Antibody Fv designs against a pyridoxamine 5'-phosphate oxidase N-terminal domain-containing protein

The starting design was an antibody Fv with both its heavy chain (HC) and light chain (LC) set against the target, a pyridoxamine 5'-phosphate oxidase N-terminal domain-containing protein. All structures and outcomes here came from computation, and none was measured in a lab.

Target sequence: MSSLDSILKNSLSQASPHTKEVYSQNPLTANEVIELANSRVLTLAATVRPDGRPHLSPTDLVVVDGVFYLGVDMSMARYRNLRQNPAVTVMLADGWKRQAILEGNADFLDMKSETARGVLEAQKKKYGWVTDALAEFRPAKAFTWKTK

Starting design: VH: DVQLQESGPSLVKPSQTLSLTCSVTGDFFGLFDLSWIRKFPGNRLEYMGYVDFDGETEYNPSLKSRISITRDTSKNQYYLDLNSVTTEDTATYYCANSSRHYWGQGTLVTVSA VL: DIVLTQSPATLSVTPGNSVSLSCRASQSPGYALHWYQQKSHESPRLLIKAVSFRLSGIPSRFSGSGSGTDFTLSINSVETEDFGMYFCQQSFDSLSTFGGGTKLEIK

Here is the predicted structure of the unmutated complex.
């Protein structure tokens, strides 16, 4: 059982009755979440500003060996937010067909590492561009939905 | 395949406002922040500022009192206003996306009486 | 403000030879250091992002290196289409700046 499978199951089992009712109707599997994350769909990141206010922006997201990574240019507000608070929520949306909300933390990679080089290659392949910082995103909760 | 194109007047009189439009066409995936850059005679490049996805801006401090960068997402257009221009503002003006992978062709603006 | 100083201002090279272009920063921009090519009457073209990462469509003869405050763009076996201006740019935090450029010209 992958860690994402456990996160999906535990998120529902620990949710409020209303949340469980909403998100248990047509959930995505872990593989479907990975497939969605590998797609060029609307991907948003919510981070926490230094004053505690939310910040929402589009983000790069790539999956390498089952691990999620965010692209973050050092000039962005998201870079400054993640430097002081690693909390981040990512939403993946294929219109109204499929959606995934992933809550967790992100931590910056050493850009000289072989891991970072591999992630940059994946980023270039998916988007045609790269960023000058990268963060490993580790989901702790996940809520997903698809239409039937 | 994203394309950026600058448009606006090629000649502006001193003390007036220079107003330019950047029109964006094609695949918009990942193109949510837009920057303005200018190139002076003599090949010096100056970063002027940007507007991000949620409409927040960052400006070069040397321009902060005179510059405004705005957007209209319904038209896929971005705007540069530079107030109180002088002949020192004569330059080729470019728009570029935040990653700077995509640049417009540039438009020469001459400030002359 | 991070000031970028490029040297030399002009570099004359015979096609087939290799060159190195220098960019020195007044303080470290971290990995937010990038290289552009601009040919006459064209827009700048991003070659290298984040010190050393070559963009799609950029020939393998271009490479970037450096750390701290000293950065280098290398061109192995210069070709005739490589002549033009080269700029470094830093984008650390909020304010971006450009170097003064290096003109690469035929010897």
């Amino acid at each position: 059982m992958s860690s994402l499978d456990s996160i999906l199951k535990n998120s529902l089992s620990q949710a409020s009755p209303h949340t469980k009712e909403v998100y248990s109707q047509n959930p995505l599997t872990a593989n479907e979440v990975i497939e969605l994350a590998n797609s060029r769909v609307l991907t948003l990141a919510a981070t926490v500003r230094p004053d505690g206010r939310p910040h929402l922006s589009p983000t790069d997201l790539v999956v390498v060996d089952g691990v999620f990574y965010l692209g973050v240019d050092m000039s962005m507000a998201r870079y400054r937010n993640l430097r002081q608070n690693p909390a981040v929520t990512v939403m993946l949306a294929d219109g109204w067909k499929r959606q995934a909300i992933l809550e967790g933390n992100a931590d910056f990679l050493d850009m000289k590492s072989e891991t970072a080089r591999g992630v940059l290659e994946a980023q270039k392949k998916k988007y045609g561009w790269v960023t000058d910082a990268l963060a490993e995103f580790r989901p702790a909760k996940a809520f997903t939905w698809k239409t039937k | 395949d994203v394309q950026l194109q600058e448009s606006g007047p090629s000649l502006v009189k001193p003390s007036q406002t220079l107003s330019l439009t950047c029109s964006v066409t094609g695949d918009f995936f990942g193109l949510f922040d837009l920057s303005w850059i200018r190139k002076f005679p003599g090949n010096r490049l100056e970063y002027m500022g940007y507007v991000d996805f949620d409409g927040e801006t960052e400006y070069n401090p040397s321009l902060k009192s005179r510059i405004s960068i705005t957007r209209d997402t319904s038209k896929n257009q971005y705007y540069l206003d530079l107030n109180s221009v002088t002949t020192e503002d004569t330059a080729t003006y470019y728009c570029a996306n935040s990653s700077r992978h995509y640049w417009g062709q540039g438009t020469l603006v001459t400030v002359s009486a | 403000d991070i000031v970028l100083t490029q040297s030399p201002a002009t570099l004359s090279v015979t096609p087939g030879n290799s060159v190195s272009l220098s960019c020195r920063a007044s303080q470290s921009p971290g990995y937010a250091l990038h290289w552009y090519q601009q040919k006459s009457h064209e827009s700048p073209r991003l070659l290298i992002k984040a010190v050393s990462f070559r963009l799609s469509g950029i020939p393998s003869r271009f490479s970037g290196s450096g750390s701290g405050t000293d950065f280098t763009l290398s061109i192995n076996s210069v070709e005739t289409e490589d002549f033009g201006m080269y700029f470094c740019q830093q984008s650390f935090d909020s304010l971006s700046t450009f170097g003064g450029g290096t003109k690469l010209e035929i010897k």

Numbering runs sequentially along each chain, not by an antibody scheme. Binder residues are marked HC or LC, and unmarked residues belong to the target.

HC F32 and HC F53 rested on P58, HC D54 and HC E56 formed salt bridges with R49, and HC H101 lay against W129. LC Y31 covered M111 and K112, LC A32 and LC F92 met M74, and LC H34 and LC A50 sat against D132. LC K49 paired with D73, lay against V130 and hydrogen-bonded to its backbone. LC F53 spanned V130 and the helical residues L120, E121 and K124. The starting design served as the first working design.

1. The first candidate changed L to R at HC position 31, in CDR-H1. This variant was predicted to bind far less strongly than the working design. The leucine had made no steady contact, whereas the arginine formed a salt bridge with D60 and lay against Y127 and W129. HC H101 gained hydrogen bonds to the G128 and V130 backbones, while HC F32 left P58. That loss hardly explained the drop, given the gains, and the edit was discarded.

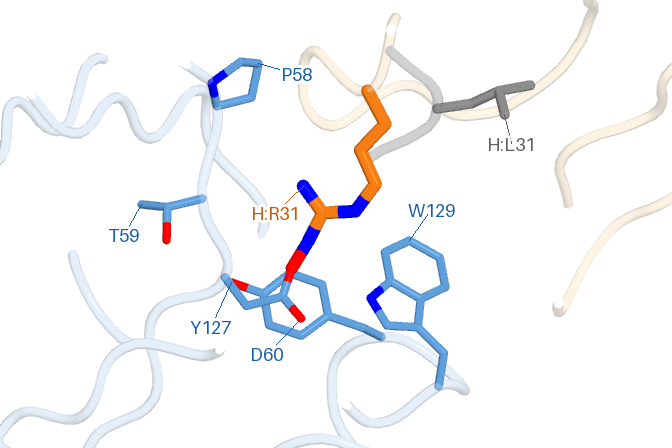
L to R at HC position 31 near target P58, D60, Y127 and W129, with the old side chain gray, the new one orange and target residues blue. Each close-up shows one of several predicted models, with close polar atoms joined by dashes; the discussion ignores those that don't recur across predictions.

2. This candidate changed L to Q at LC position 55, in CDR-L2. Benchmarked against the working design, it ranked far lower for predicted binding and was dropped. The leucine had grazed K124, G128, W129 and V130, and the glutamine grazed only W129 and V130. A polar amide may have suited this largely nonpolar patch poorly, though such faint contacts left the size of the effect unexplained.

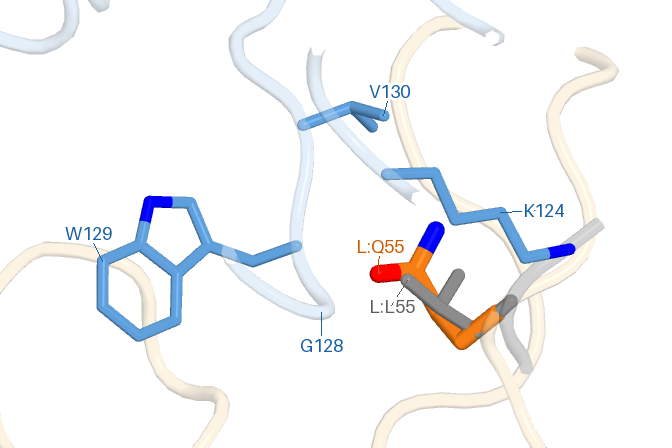
L to Q at LC position 55 beside target K124, G128, W129 and V130.

3. The edits were L to R at HC position 31, E to D at HC position 56, and S to G at LC position 91. Together they seemed to hurt predicted binding badly, and the variant could not be placed reliably on the target. HC E56 had paired with R49, which a shorter aspartate might struggle to reach, and LC S91 had skimmed M74, S75 and D132. The arginine had already been costly alone, so the other edits could not be judged. None was kept.

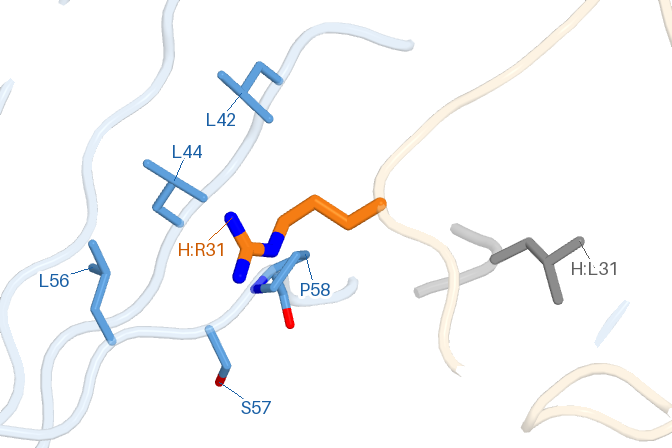
L to R at HC position 31, laid onto the earlier design's pose, near target L42, L56, S57 and P58.

4. Following F to I at HC position 29, F to L at HC position 53, and D to S at LC position 93, the binder was predicted to bind much more weakly. No dependable binding arrangement emerged. Previously, HC F29 had brushed R40 and W129, HC F53 had rested on P58, and LC D93 had brushed S75. Losing the aromatic rings might have mattered, but this candidate could not separate the edits, and it was set aside.

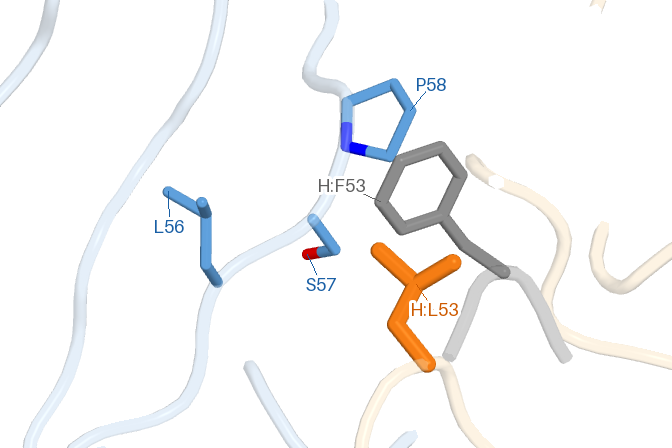
F to L at HC position 53 beside target L56, S57 and P58.

5. The edit was G to L at HC position 30, in CDR-H1. The variant was expected to bind about as strongly as the working design. Neither residue held a steady contact with the target, so the loop apparently had room for a larger side chain without profiting from it. The working design kept its glycine.

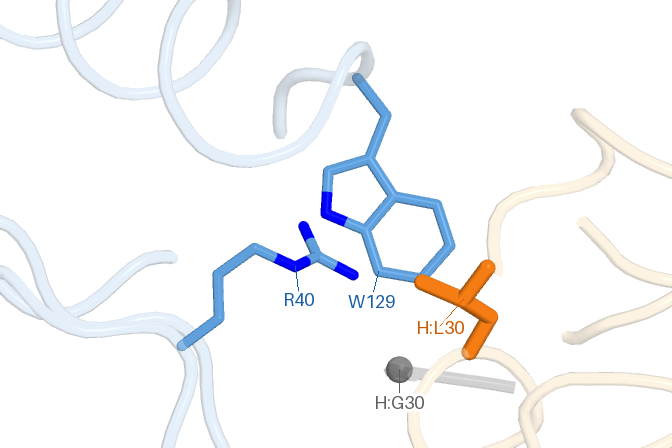
G to L at HC position 30 near target R40 and W129.

6. This candidate combined F to L at HC position 53, H to V at HC position 101, and D to S at LC position 93. Against the working design it ranked far lower for predicted binding, and its placement was uncertain. The HC edits removed rings that had lain against P58 and W129, and the LC edit removed a charge near S75. Aromatic rings often stack well on proline and tryptophan, which offered a possible explanation, but no edit was isolated. All were discarded.

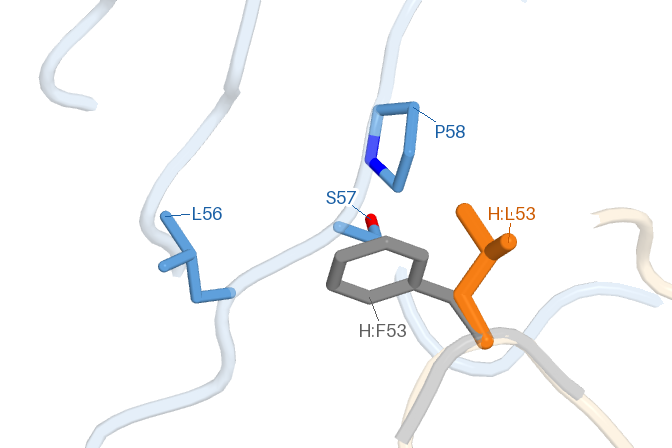
F to L at HC position 53, laid onto the earlier design's pose, beside target L56, S57 and P58.

7. Here S to G at LC position 91, in CDR-L3, was tried alone. The change seemed to do little or nothing for predicted binding. In place of the serine's light contact with M74, S75 and D132, the glycine made a backbone-to-backbone hydrogen bond with S75. HC F53 also reached S57, while HC F32 lost P58. Gains and losses may have cancelled, and the working design was unchanged.

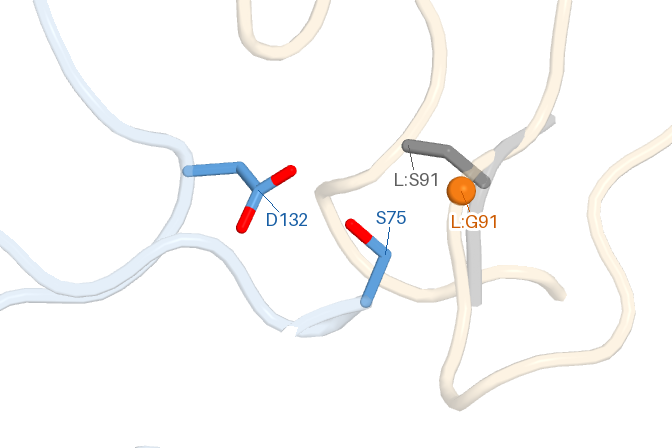
S to G at LC position 91 beside target S75 and D132.

8. Following S to L at LC position 94, also in CDR-L3, the binder was expected to bind far more weakly. The serine had only skimmed R80, whereas the leucine pressed against it, and HC F53 gained contact with S57. Nonpolar bulk may have been unwelcome beside a charged arginine, but the contacts themselves showed no clear cause. The serine stayed.

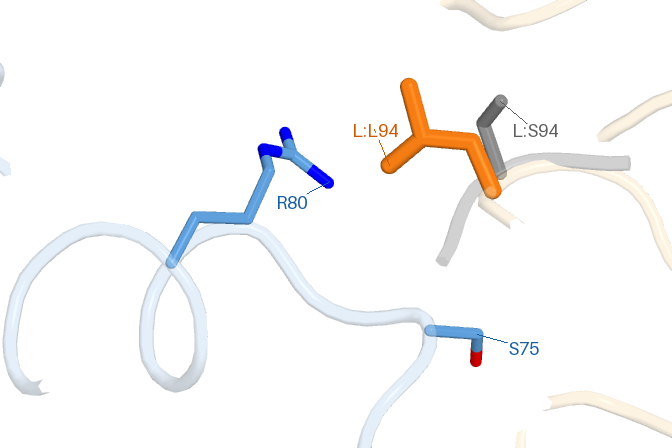
S to L at LC position 94 beside target S75 and R80.

9. The edits were D to Y at HC position 27, K to E at LC position 49, and R to Q at LC position 54. The variant was predicted to bind far less strongly than the working design, and it found no convincing position on the target. HC D27 had lacked steady contacts and LC R54 had only grazed K124, but the framework residue LC K49 had engaged D73 and V130. Reversing its charge near acidic D73 and D132 was the likeliest cause, although it was never tested alone. Nothing was carried forward.

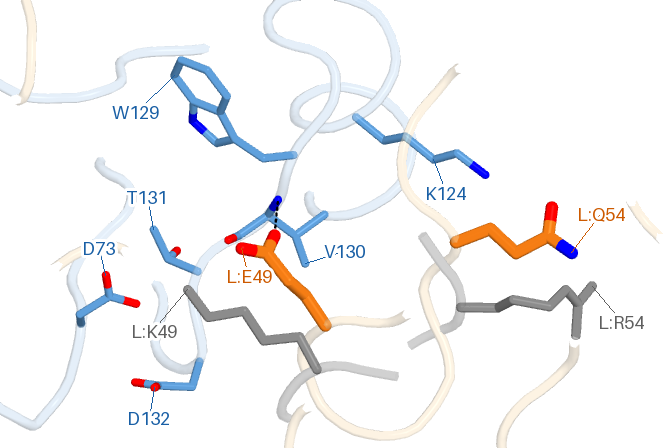
K to E at LC position 49 and R to Q at LC position 54, with target D73, K124, V130 and D132.

10. This candidate changed D to N at LC position 93. Benchmarked against the working design, it ranked about equally for predicted binding. The aspartate had brushed S75, and the asparagine's backbone hydrogen-bonded to that of M74. The negative charge appeared dispensable, but the new bond brought no clear advantage and the edit was not adopted.

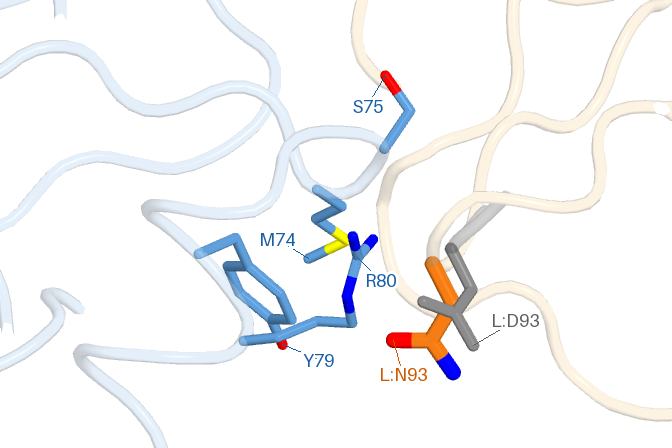
D to N at LC position 93 near target M74, S75, Y79 and R80.

11. The edit was S to R at LC position 96, late in CDR-L3. It seemed to hurt predicted binding. The serine had no steady partner, while the arginine lay against S75 and hydrogen-bonded to it. These additions did not explain the decline, though confining a long charged side chain without an acidic partner might have cost more than it returned. The edit was dropped.

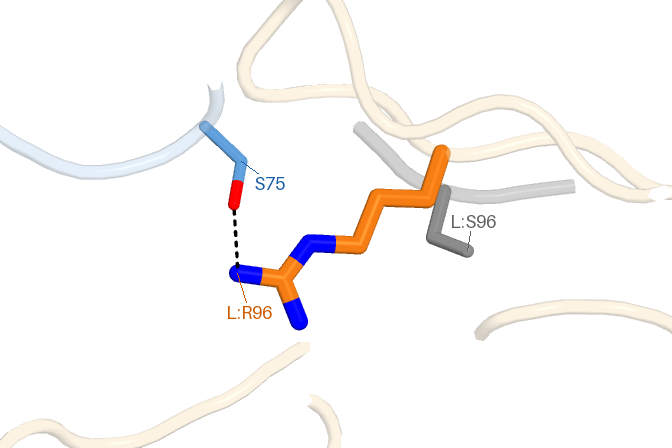
S to R at LC position 96 beside target S75.

12. Following F to I at HC position 29, this time alone, the binder was predicted to bind far more weakly and could not be positioned with confidence. The phenylalanine had made only glancing contact with R40 and W129, so its ring may have mattered more for supporting the shape of CDR-H1. This edit could have been enough to account for candidate 4. The phenylalanine was retained.

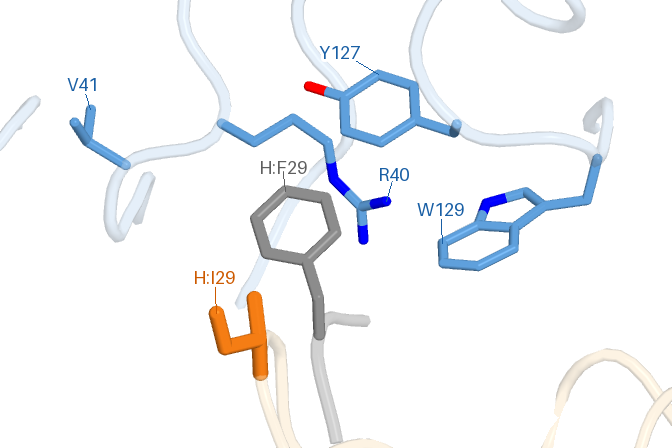
F to I at HC position 29 near target R40, V41, Y127 and W129.

13. This candidate changed A to W at LC position 32, in CDR-L1. The variant was expected to bind far less strongly than the working design, and no trustworthy complex was obtained. The alanine's methyl group had sat directly against M74, probably leaving too little space for an indole ring. The alanine stayed.

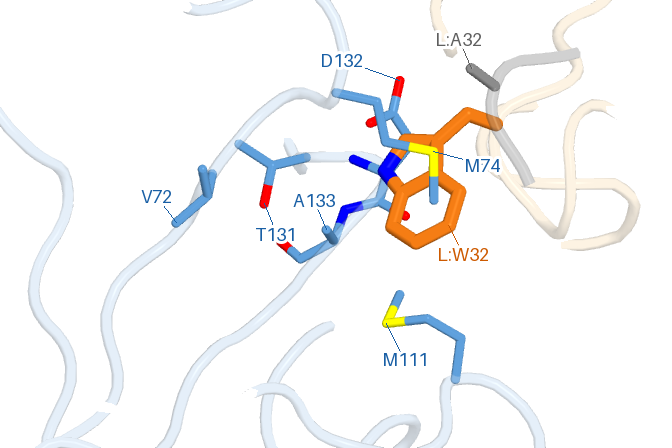
A to W at LC position 32, laid onto the earlier design's pose, among target M74, M111, T131 and D132.

14. The edits, all in the LC, were Y to F at position 31, R to Q at position 54, and S to A at position 91. The variant ranked about level with the working design for predicted binding and did not replace it. LC F31 kept the contacts with M111 and K112, suggesting that the tyrosine hydroxyl was unnecessary. LC Q54 went from the arginine's faint touch on K124 to a backbone hydrogen bond with it. LC A91 bonded backbone to backbone with S75, as glycine had, and HC F32 again lost P58.

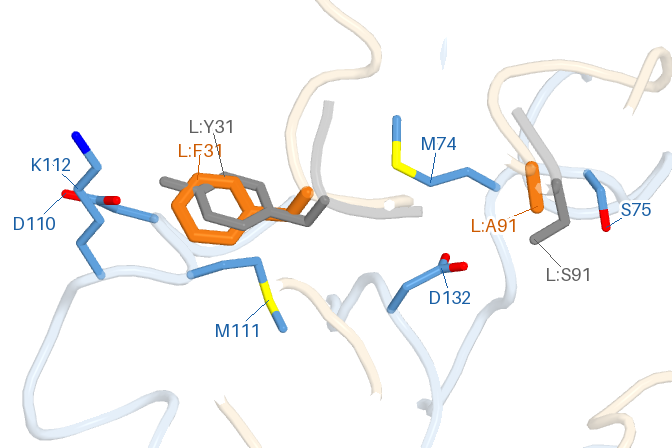
Y to F at LC position 31 and S to A at LC position 91, with target M74, S75, M111, K112 and D132.

15. This candidate combined F to Y at HC position 53, P to L at LC position 29, and S to D at LC position 56. The combination seemed to hurt predicted binding severely. HC Y53 still rested on P58, LC L29 grazed M74 as the proline had, and LC D56 met K124 more fully than the serine. However, HC E56 lost its salt bridge with R49. That loss, or freeing CDR-L1 from a rigid proline, may have contributed, but no single edit could be blamed. None was kept.

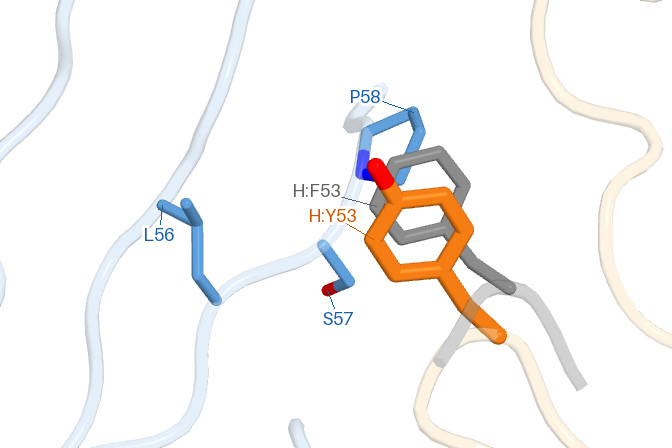
F to Y at HC position 53 beside target L56, S57 and P58.

16. Following G to L at HC position 30, S to D at LC position 52, and F to R at LC position 92, the binder was predicted to bind more strongly. HC L30 now lay against W129, where glycine had made no steady contact. LC D52 turned a passing touch on R117 into a salt bridge, and LC R92 preserved the contact with M74, presumably through its aliphatic stem. The charge pair was a plausible contributor, since the leucine alone had been neutral, but neither LC edit was isolated. This candidate became the working design.

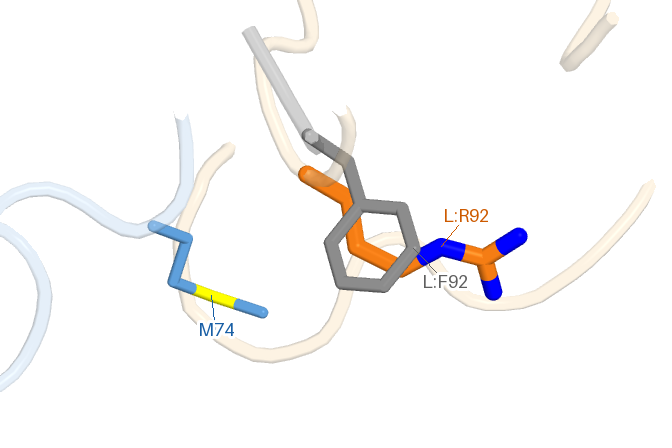
F to R at LC position 92 beside target M74.

17. S to G at LC position 91 was tried on the new working design. This variant was predicted to bind more strongly than that design. Glycine again replaced light contacts with M74, S75 and D132 by a backbone hydrogen bond to S75, and HC Y102 came to rest on W129. The same bond had brought no net gain in candidate 7, so the benefit apparently depended on the surrounding residues, perhaps including the adjacent LC R92. The edit was kept.

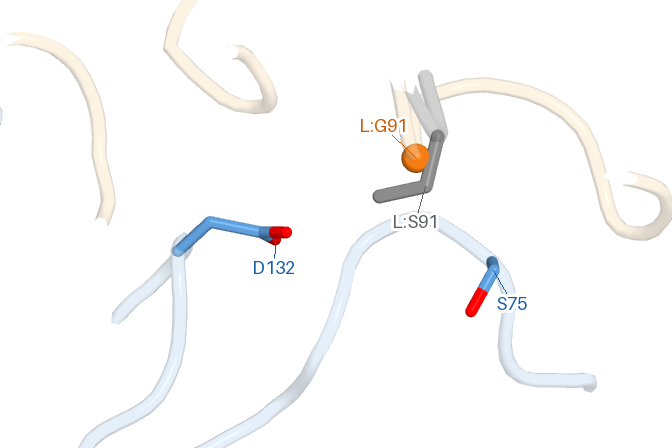
S to G at LC position 91 beside target S75 and D132.

Candidate 17 was the best design overall, with a confidently modelled interface and far better predicted binding than the start. It carried G to L at HC position 30, S to D at LC position 52, S to G at LC position 91, and F to R at LC position 92.

Final design: VH: DVQLQESGPSLVKPSQTLSLTCSVTGDFFLLFDLSWIRKFPGNRLEYMGYVDFDGETEYNPSLKSRISITRDTSKNQYYLDLNSVTTEDTATYYCANSSRHYWGQGTLVTVSA VL: DIVLTQSPATLSVTPGNSVSLSCRASQSPGYALHWYQQKSHESPRLLIKAVDFRLSGIPSRFSGSGSGTDFTLSINSVETEDFGMYFCQQGRDSLSTFGGGTKLEIK

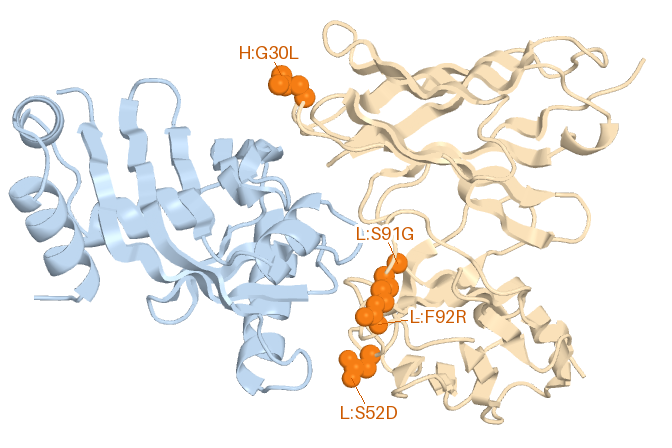
The whole final complex, with the target pale blue, the binder pale orange and the side chains that differ from the start as orange spheres.

The predictions favored an interface with complementary charges: LC K49 at D73, LC D52 at R117 and HC D54 at R49. Around these, they favored rings on the target's nonpolar surfaces, with LC F53 across L120, E121, K124 and V130, LC Y31 at M111 and K112, and HC H101 and HC Y102 at W129. P58 was covered by HC F53 and HC L31. Near M74, S75 and D132, the preferred arrangement had small residues at LC positions 32, 50 and 91, a hydrogen bond from LC H34 to D132, and the long side chain of LC R92 along M74.

The predictions also favored keeping HC F29 and LC L55, despite their faint contacts. They argued against large side chains at LC positions 32, 94 and 96, arginine at HC position 31 and, less directly, an acid at LC position 49. Extra contacts alone were a poor guide to predicted binding, and an edit that was neutral in one design could help in another.